# Fitting a nanobody to a bacterial NUDIX hydrolase

The surface this nanobody covers on a bacterial NUDIX hydrolase spans a helix, a strand and nearby loops, mixing charged and hydrophobic side chains.

Target: MLIRKAGAIILSSDSSDKVGLIYRTKQKDWSFPKGHIESEESSFEAMIREVVEESGLKVKLLQELPDMNYVDSQGNEVLISMYLVKSMDDNNTFGKSGDDVVEWVKIEEVSEILTYENLKKYYREILPIIFSYKSVQE

Starting nanobody: QVQLVESGGGLVQAGGSLRLSCAASRSIFNGYIVGWYRQAPGKQRELVADIVTPRRTEYADSVKGRFTIARDNAKNTAYLQMNSLKPEDTAVYYCNAIGLTPDEDDLWGQGTQVTVSS

Computed backbone of the complex, before any changes:
Amino acid sequence: MLIRKAGAIILSSDSSDKVGLIYRTKQKDWSFPKGHIESEESSFEAMIREVVEESGLKVKLLQELPDMNYVDSQGNEVLISMYLVKSMDDNNTFGKSGDDVVEWVKIEEVSEILTYENLKKYYREILPIIFSYKSVQE
Amino acid sequence: QVQLVESGGGLVQAGGSLRLSCAASRSIFNGYIVGWYRQAPGKQRELVADIVTPRRTEYADSVKGRFTIARDNAKNTAYLQMNSLKPEDTAVYYCNAIGLTPDEDDLWGQGTQVTVSS
């Protein structure tokens, strides 16, 4: 019925104007890192684990973001706890699983590159928050 | 203010075992990645193992299958069990806790020497 996930939007450690996106090599699509919250796992812990698994990146929290919410093809409500985070080392791959790829994309170009319309809409809604961090870090 | 204190280092024969402990002066259970680094003479400090979350641990390739990291949250203590030790494991071992939120600083221990003789 309700599917609980956690995910992140990752700001680059090396550049205040780039976001890390996941390219899934088999699906050939672009998204944010995210995954199911496991039993006895907080949403924050799930986000940290999924980011390491998918990208190899370790991250520090900047702030919580509004939840992402949608209904999947089977009629299940999906709720994703989202976080804005900063990469500690953009080149770290220690702990990464699988063949998916991290690409660093300019903040302004992310909406165009994301594959799915719900992600594009979500990103546009939170973009002002991301811009507030761009000016502070420069 | 918060301190990490390593113990359990020493001299050991190749093939032997040691268990390192890292005691924290207060809780580091939430909001930290806890791990072990090592630095051999003339080399850069390198990550050996860490606990990213209670459900995710990571190991350097050079120690996989030989070392096991664990954390006892009730005792504010991290452990590194080192088995099948080799001379190339000789180093100063540092406990580390990396803060995951804006209010937690990164923490480092003073280090404990591990020497593996052949």

All structures and binding effects here are computed predictions, not laboratory measurements. Numbering runs sequentially along each chain, without an antibody scheme. Each nanobody mutant is compared with its parent, the best design so far, and replaces it only by improving on it.

## D50N/Y59Q

In CDR2, the second binding loop, D50 forms a salt bridge with target K58, while Y59 grazes target F94.

Q: How does D50N/Y59Q affect the predicted favourability of binding?

A: It goes down. The mutant cannot be placed reliably, possibly because asparagine lacks the charge that attracts the lysine.

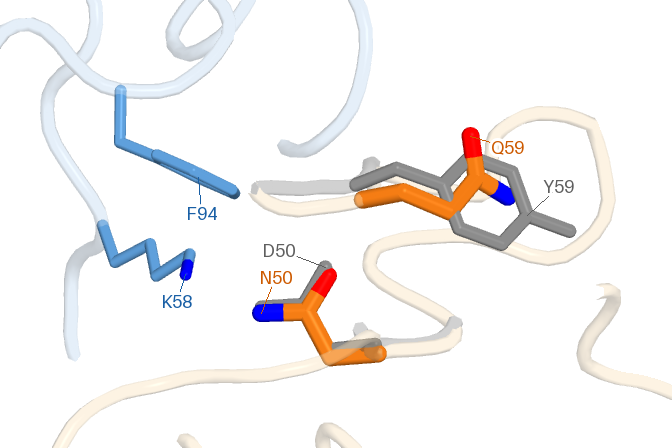
D50N/Y59Q overlaid on the parent's pose, with old side chains gray, new ones orange, and target K58 and F94 blue. Dashes in these pictures mark polar contacts in a single prediction; the text counts only contacts that most of the models share.

## D50W/T101M/D106E

D50 pairs with target K58. In CDR3, T101 brushes target L61 and D106 pairs with target K60.

Q: Is this change predicted to mature affinity?

A: No, predicted affinity erodes sharply. No dependable pose emerges; disturbing both salt bridges may be responsible.

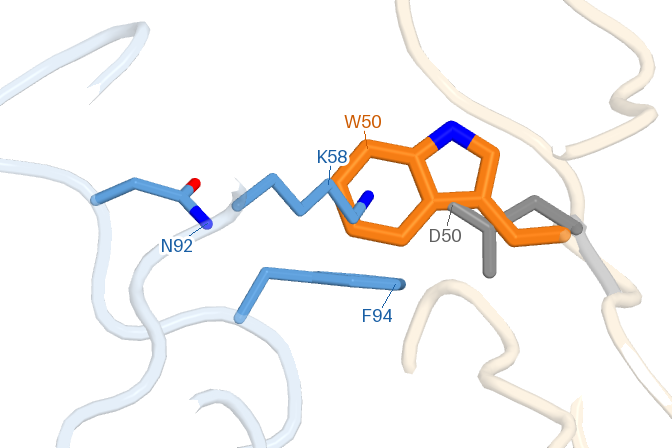
D50W overlaid on the parent's pose, near target K58, N92 and F94.

## I98Q/G99I/L100I

I98 rests against target M88, and L100 against target F44. G99 and L100 make backbone hydrogen bonds to target K60 and L61, respectively.

Q: Is this mutant expected to bind less well than the parent?

A: Yes, it is predicted to bind much more weakly. Placement is uncertain, but branched side chains might crowd the backbone pairing.

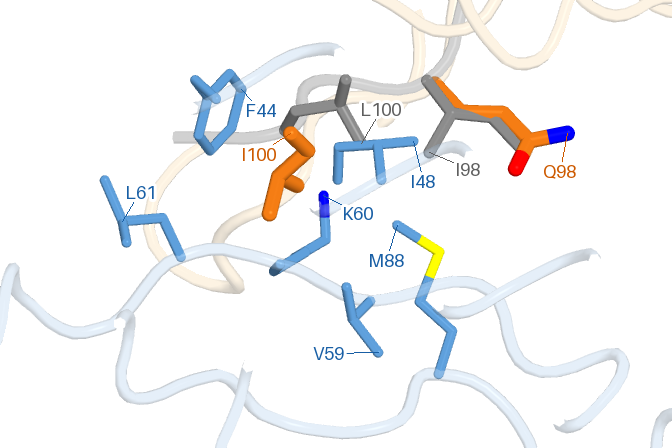
L100I/I98Q overlaid on the parent's pose, near target F44, L61 and M88.

## T53K/G99W

T53 nestles among target E45, I48 and R49, and G99 bonds to target K60.

Q: What is the predicted binding consequence?

A: Decline. It is steep and leaves no trustworthy pose. Both replacements may be too bulky.

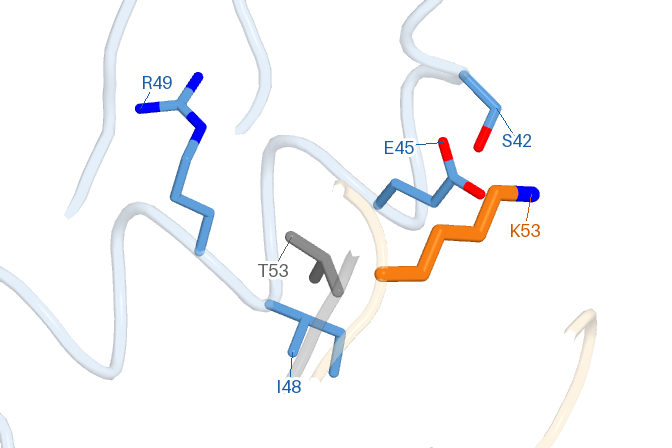
T53K overlaid on the parent's pose, near target E45, I48 and R49.

## R56K/L100Q

R56 touches target R49, pairs with target E53 and hydrogen-bonds to target G95 and S97. L100 meets target F44 and L61.

Q: Would this mutant be preferred for engaging the target?

A: No, the parent is predicted to bind far better. The geometry is unresolved, though polar glutamine probably suits the phenylalanine poorly.

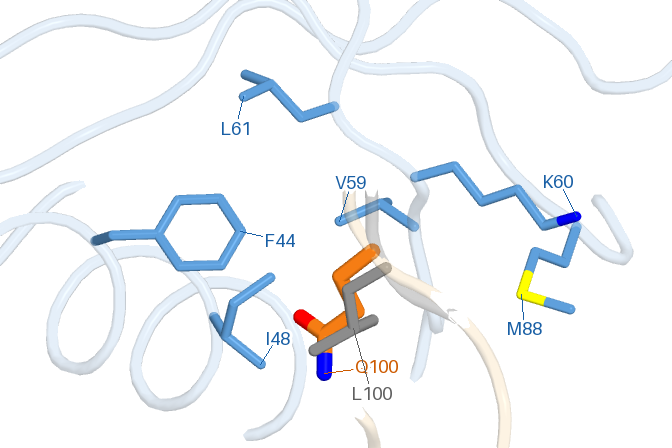
L100Q near target F44, I48 and L61.

## T53A/R55Q/Y59F

T53 lies on the target helix and Y59 skims target F94. R55 pairs with target E38 and also contacts target S39 and E41.

Q: Is this mutant predicted to be affinity-enhancing, affinity-reducing or neutral?

A: Strongly affinity-reducing, as modelled. No clear pose remains; alanine may sacrifice useful helix contact.

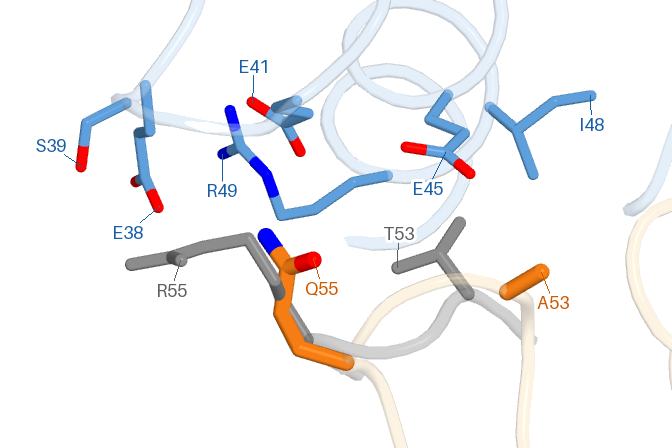
R55Q/T53A overlaid on the parent's pose, near target E38, E45 and R49.

## D50L/D106L

These aspartates pair with target K58 and K60.

Q: What happens to the computed favourability of binding?

A: It falls a long way. The mutant finds no convincing position, plausibly because leucines cannot balance the lysines' charges.

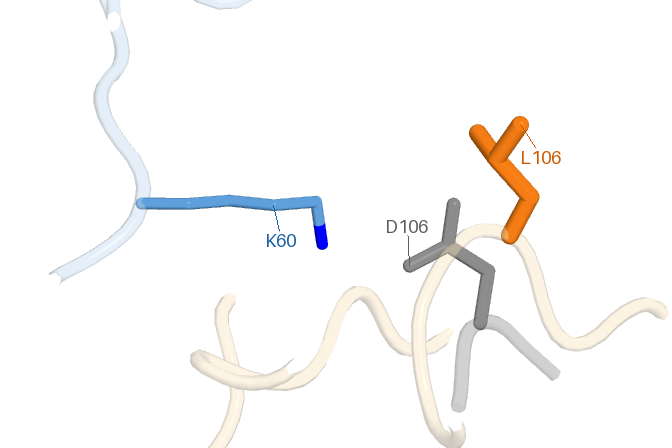
D106L overlaid on the parent's pose, beside target K60.

## I33L/Y59K

I33, in CDR1, leans on target K58, while Y59 just reaches target F94.

Q: Would the predicted effect count as affinity maturation?

A: No, predicted affinity drops heavily. Without a reliable pose, contacts cannot explain why.

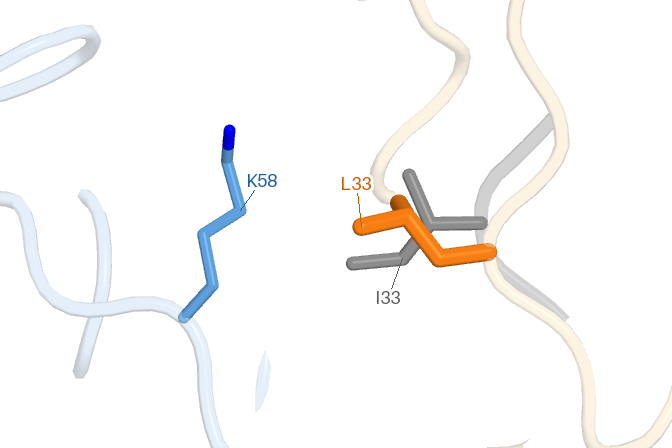
I33L beside target K58.

## R55I/E58Q/L100M

R55 pairs with target E38. E58 pairs with target K58 and touches target F94 and G95. L100 meets target F44.

Q: Would we expect this mutant to bind less well?

A: No, comparable binding is expected, so the parent stays. Both salt bridges vanish, but I55 touches target E38, E41 and R49, Q58 retains target F94, and M100 preserves leucine's contacts. Added CDR3 contacts with target K60 and L62 may compensate.

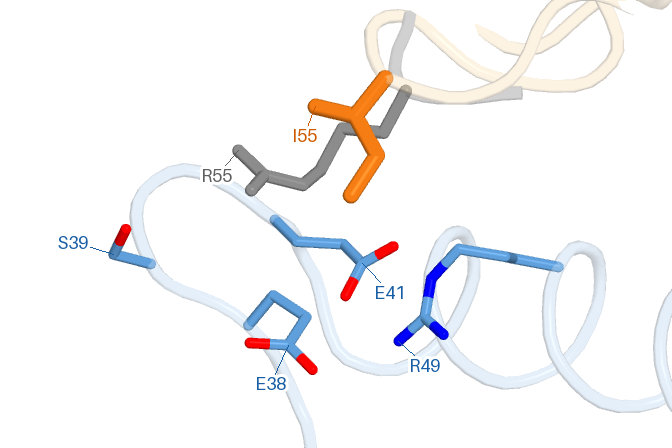
R55I near target E38, E41 and R49.

## R55E/E58D

R55 and E58 form salt bridges with target E38 and K58, respectively.

Q: Which word describes the modelled effect on binding?

A: Decline. The loss is large and the pose uncertain. Since the isoleucine mutant manages without arginine's charge, repulsion between E55 and target glutamates is a plausible cause.

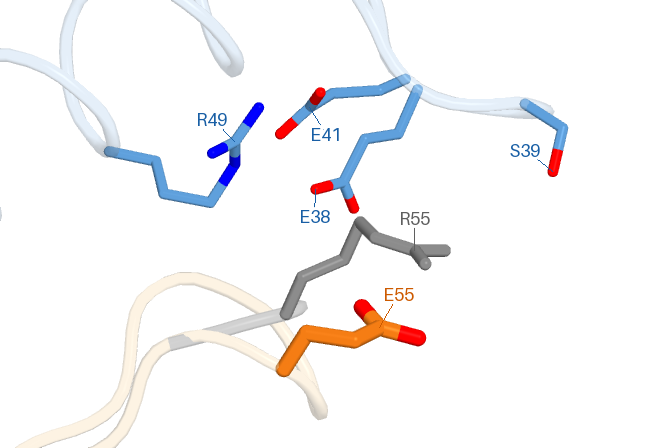
R55E overlaid on the parent's pose, near target E38 and E41.

## R56F/P102V

R56 contacts target R49, E53, G95 and S97, while P102 grazes target L61.

Q: Would this mutant be preferred over the parent?

A: Yes, it is predicted to bind better and becomes the parent. F56 lies against target R49, V52 and E53, though R55 loses some packing. V102 touches target K60 and L62 and bonds backbone to backbone with target L61. Valine supplies the amide hydrogen proline lacks, which may help, but neither mutation is tested alone.

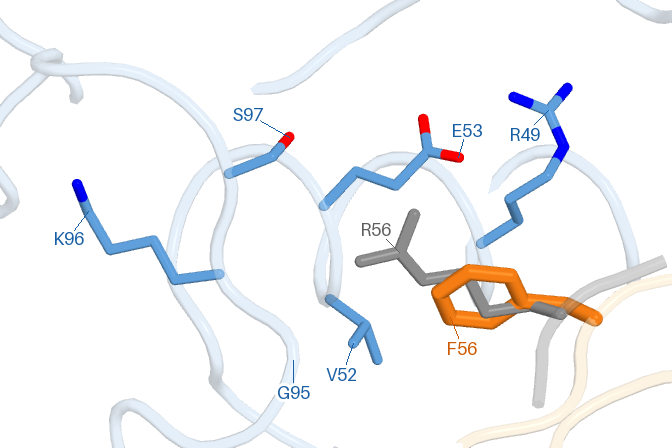
R56F near target R49, V52 and E53.

## P54V/G99V/E104L

P54 touches target E45. G99 bonds to target K60, which E104 only brushes.

Q: How is this mutant's computed effect classified: affinity-enhancing, affinity-reducing or neutral?

A: Severely affinity-reducing in the prediction. No pose is dependable; valine at 99 might crowd the target strand.

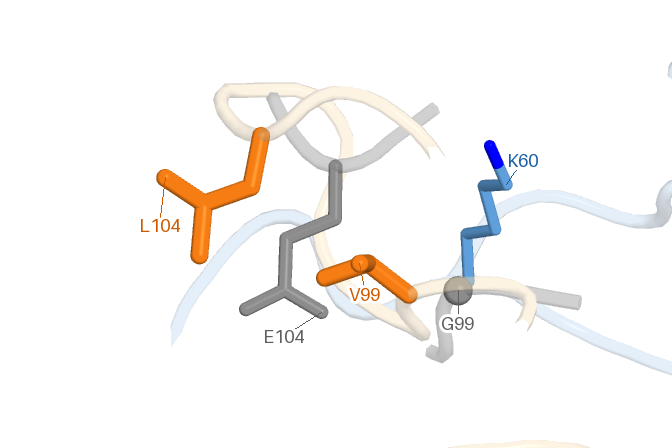
G99V/E104L beside target K60.

## I33Y/L100M/T101I

I33, L100 and T101 rest against target K58, F44 and L61, respectively.

Q: How does the predicted favourability of binding respond?

A: It rises greatly, and all three mutations carry forward. Y33 reaches target I48, K58, V59 and M88, hydrogen-bonding to that valine's backbone. M100 adds target I48, and I101 keeps target L61. Fuller hydrophobic packing seems to outweigh losing E58's salt bridge and G99's hydrogen bond.

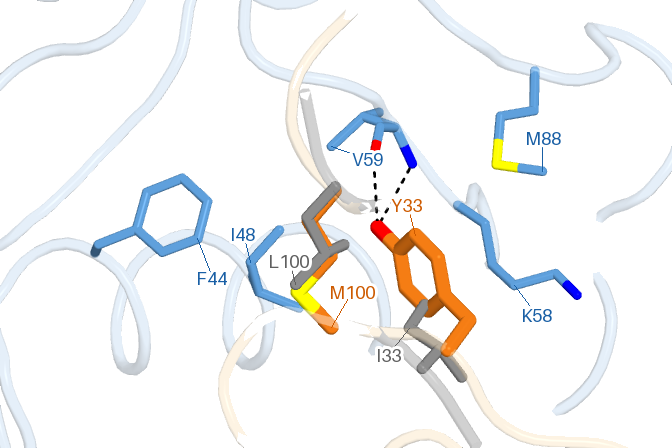
L100M/I33Y among target F44, I48, K58, V59 and M88.

## N30S/F56R/I101T

N30 skims target E45, F56 covers target V52, E53 and G95, and I101 touches target L61.

Q: Is this expected to be an affinity-maturing change?

A: No, computed affinity erodes badly. S30 has no stable partner, T101 retains target L61, and R56 regains its salt bridge to target E53 but misses target V52. Hydrophobic coverage may matter more here than charge pairing.

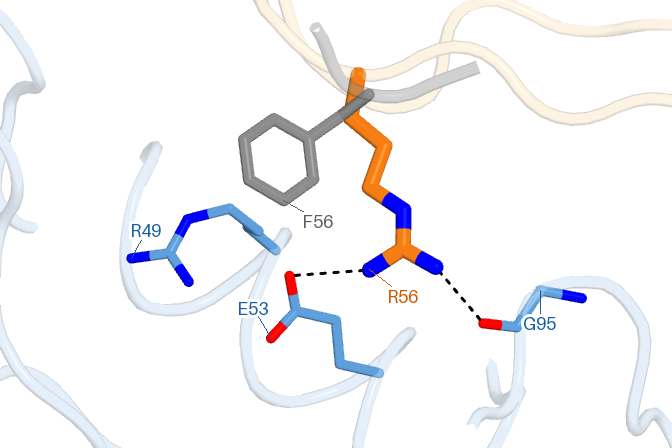
F56R near target R49, E53 and G95, with the parent overlaid on the mutant's pose.

## Y33F/D106E

Y33 hydrogen-bonds to the backbone of target V59, and D106 pairs with target K60.

Q: Is this mutant predicted to bind less tightly than the parent?

A: Yes, its predicted binding is far weaker. F33 keeps the packing but loses the hydrogen bond, and the longer E106 loses the salt bridge. Either loss could be responsible, however conservative the mutations look.

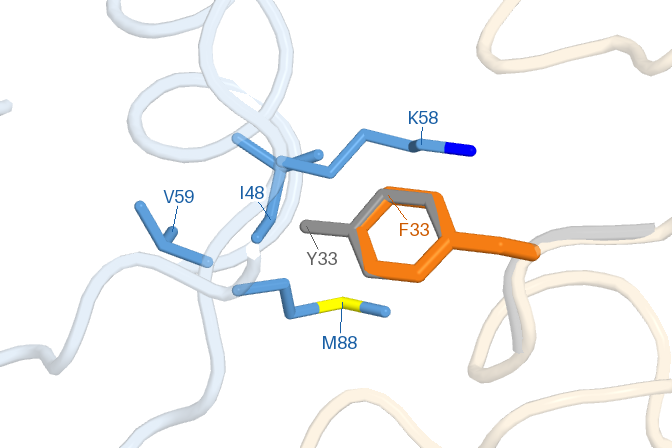
Y33F among target I48, K58, V59 and M88.

## F56Y/G99A/I101T

F56 covers target V52, E53 and G95, G99 now only grazes target K60, and I101 meets target L61.

Q: What is predicted for binding?

A: Decline. Y56 loses target G95, A99 gains a backbone hydrogen bond to target K60, and T101 keeps target L61. Added polarity at 56 or 101 may be unwelcome, though the contacts are inconclusive.

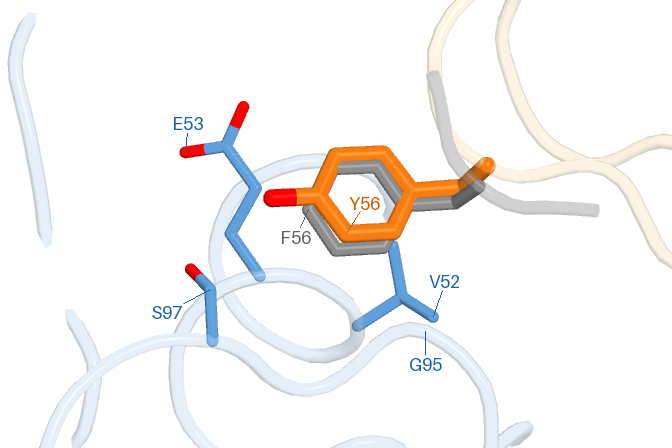
F56Y near target V52, E53, G95 and S97.

## G31L/G99S

G31 has no consistent target contact, and G99 lightly touches target K60.

Q: Is this mutant preferable for engaging the target?

A: Yes, it is predicted to bind better, and both mutations stay. L31 reaches target F44, D50 gains target F94, and S99 still only brushes target K60. Leucine covering the aromatic ring is a plausible reason, although serine's contribution cannot be separated.

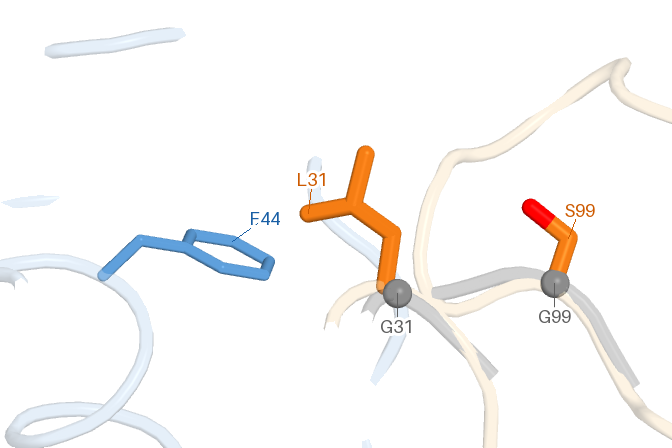
G31L/G99S with target F44.

## The resulting design

The best design carries G31L/I33Y/R56F/G99S/L100M/T101I/P102V and is predicted to bind far better than the starting nanobody, with a confidently modelled interface.

Final nanobody: QVQLVESGGGLVQAGGSLRLSCAASRSIFNLYYVGWYRQAPGKQRELVADIVTPRFTEYADSVKGRFTIARDNAKNTAYLQMNSLKPEDTAVYYCNAISMIVDEDDLWGQGTQVTVSS

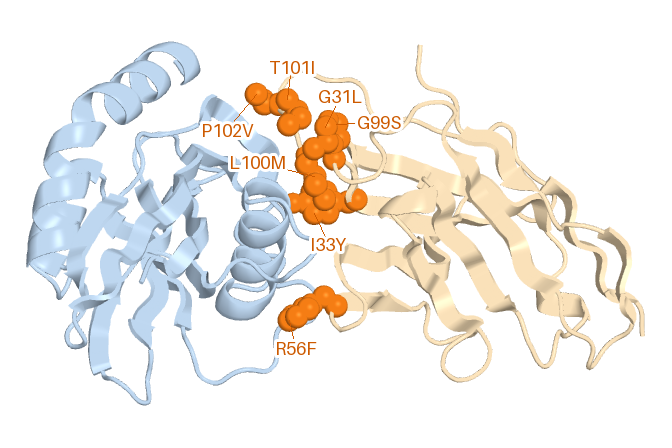
The final complex, with the target pale blue, the nanobody pale orange and mutated side chains as orange spheres.

## What this target wants

The predictions favor hydrophobic coverage: L31 and M100 on target F44, F56 across target V52 and F94, I98 on target M88, and I101 and V102 along target L61.

They also favor well-placed polar anchors. Y33 bonds to the backbone of target V59, M100 and V102 pair their backbones with target L61, and aspartates at 50 and 106 meet target K58 and K60.

Because the mutations come in groups, the cautions are inferences. The predictions favor keeping both aspartates and the hydroxyl of Y33, while avoiding negative charge at nanobody position 55, polar replacements at 56, 100 and 101, and bulky or branched side chains at 99.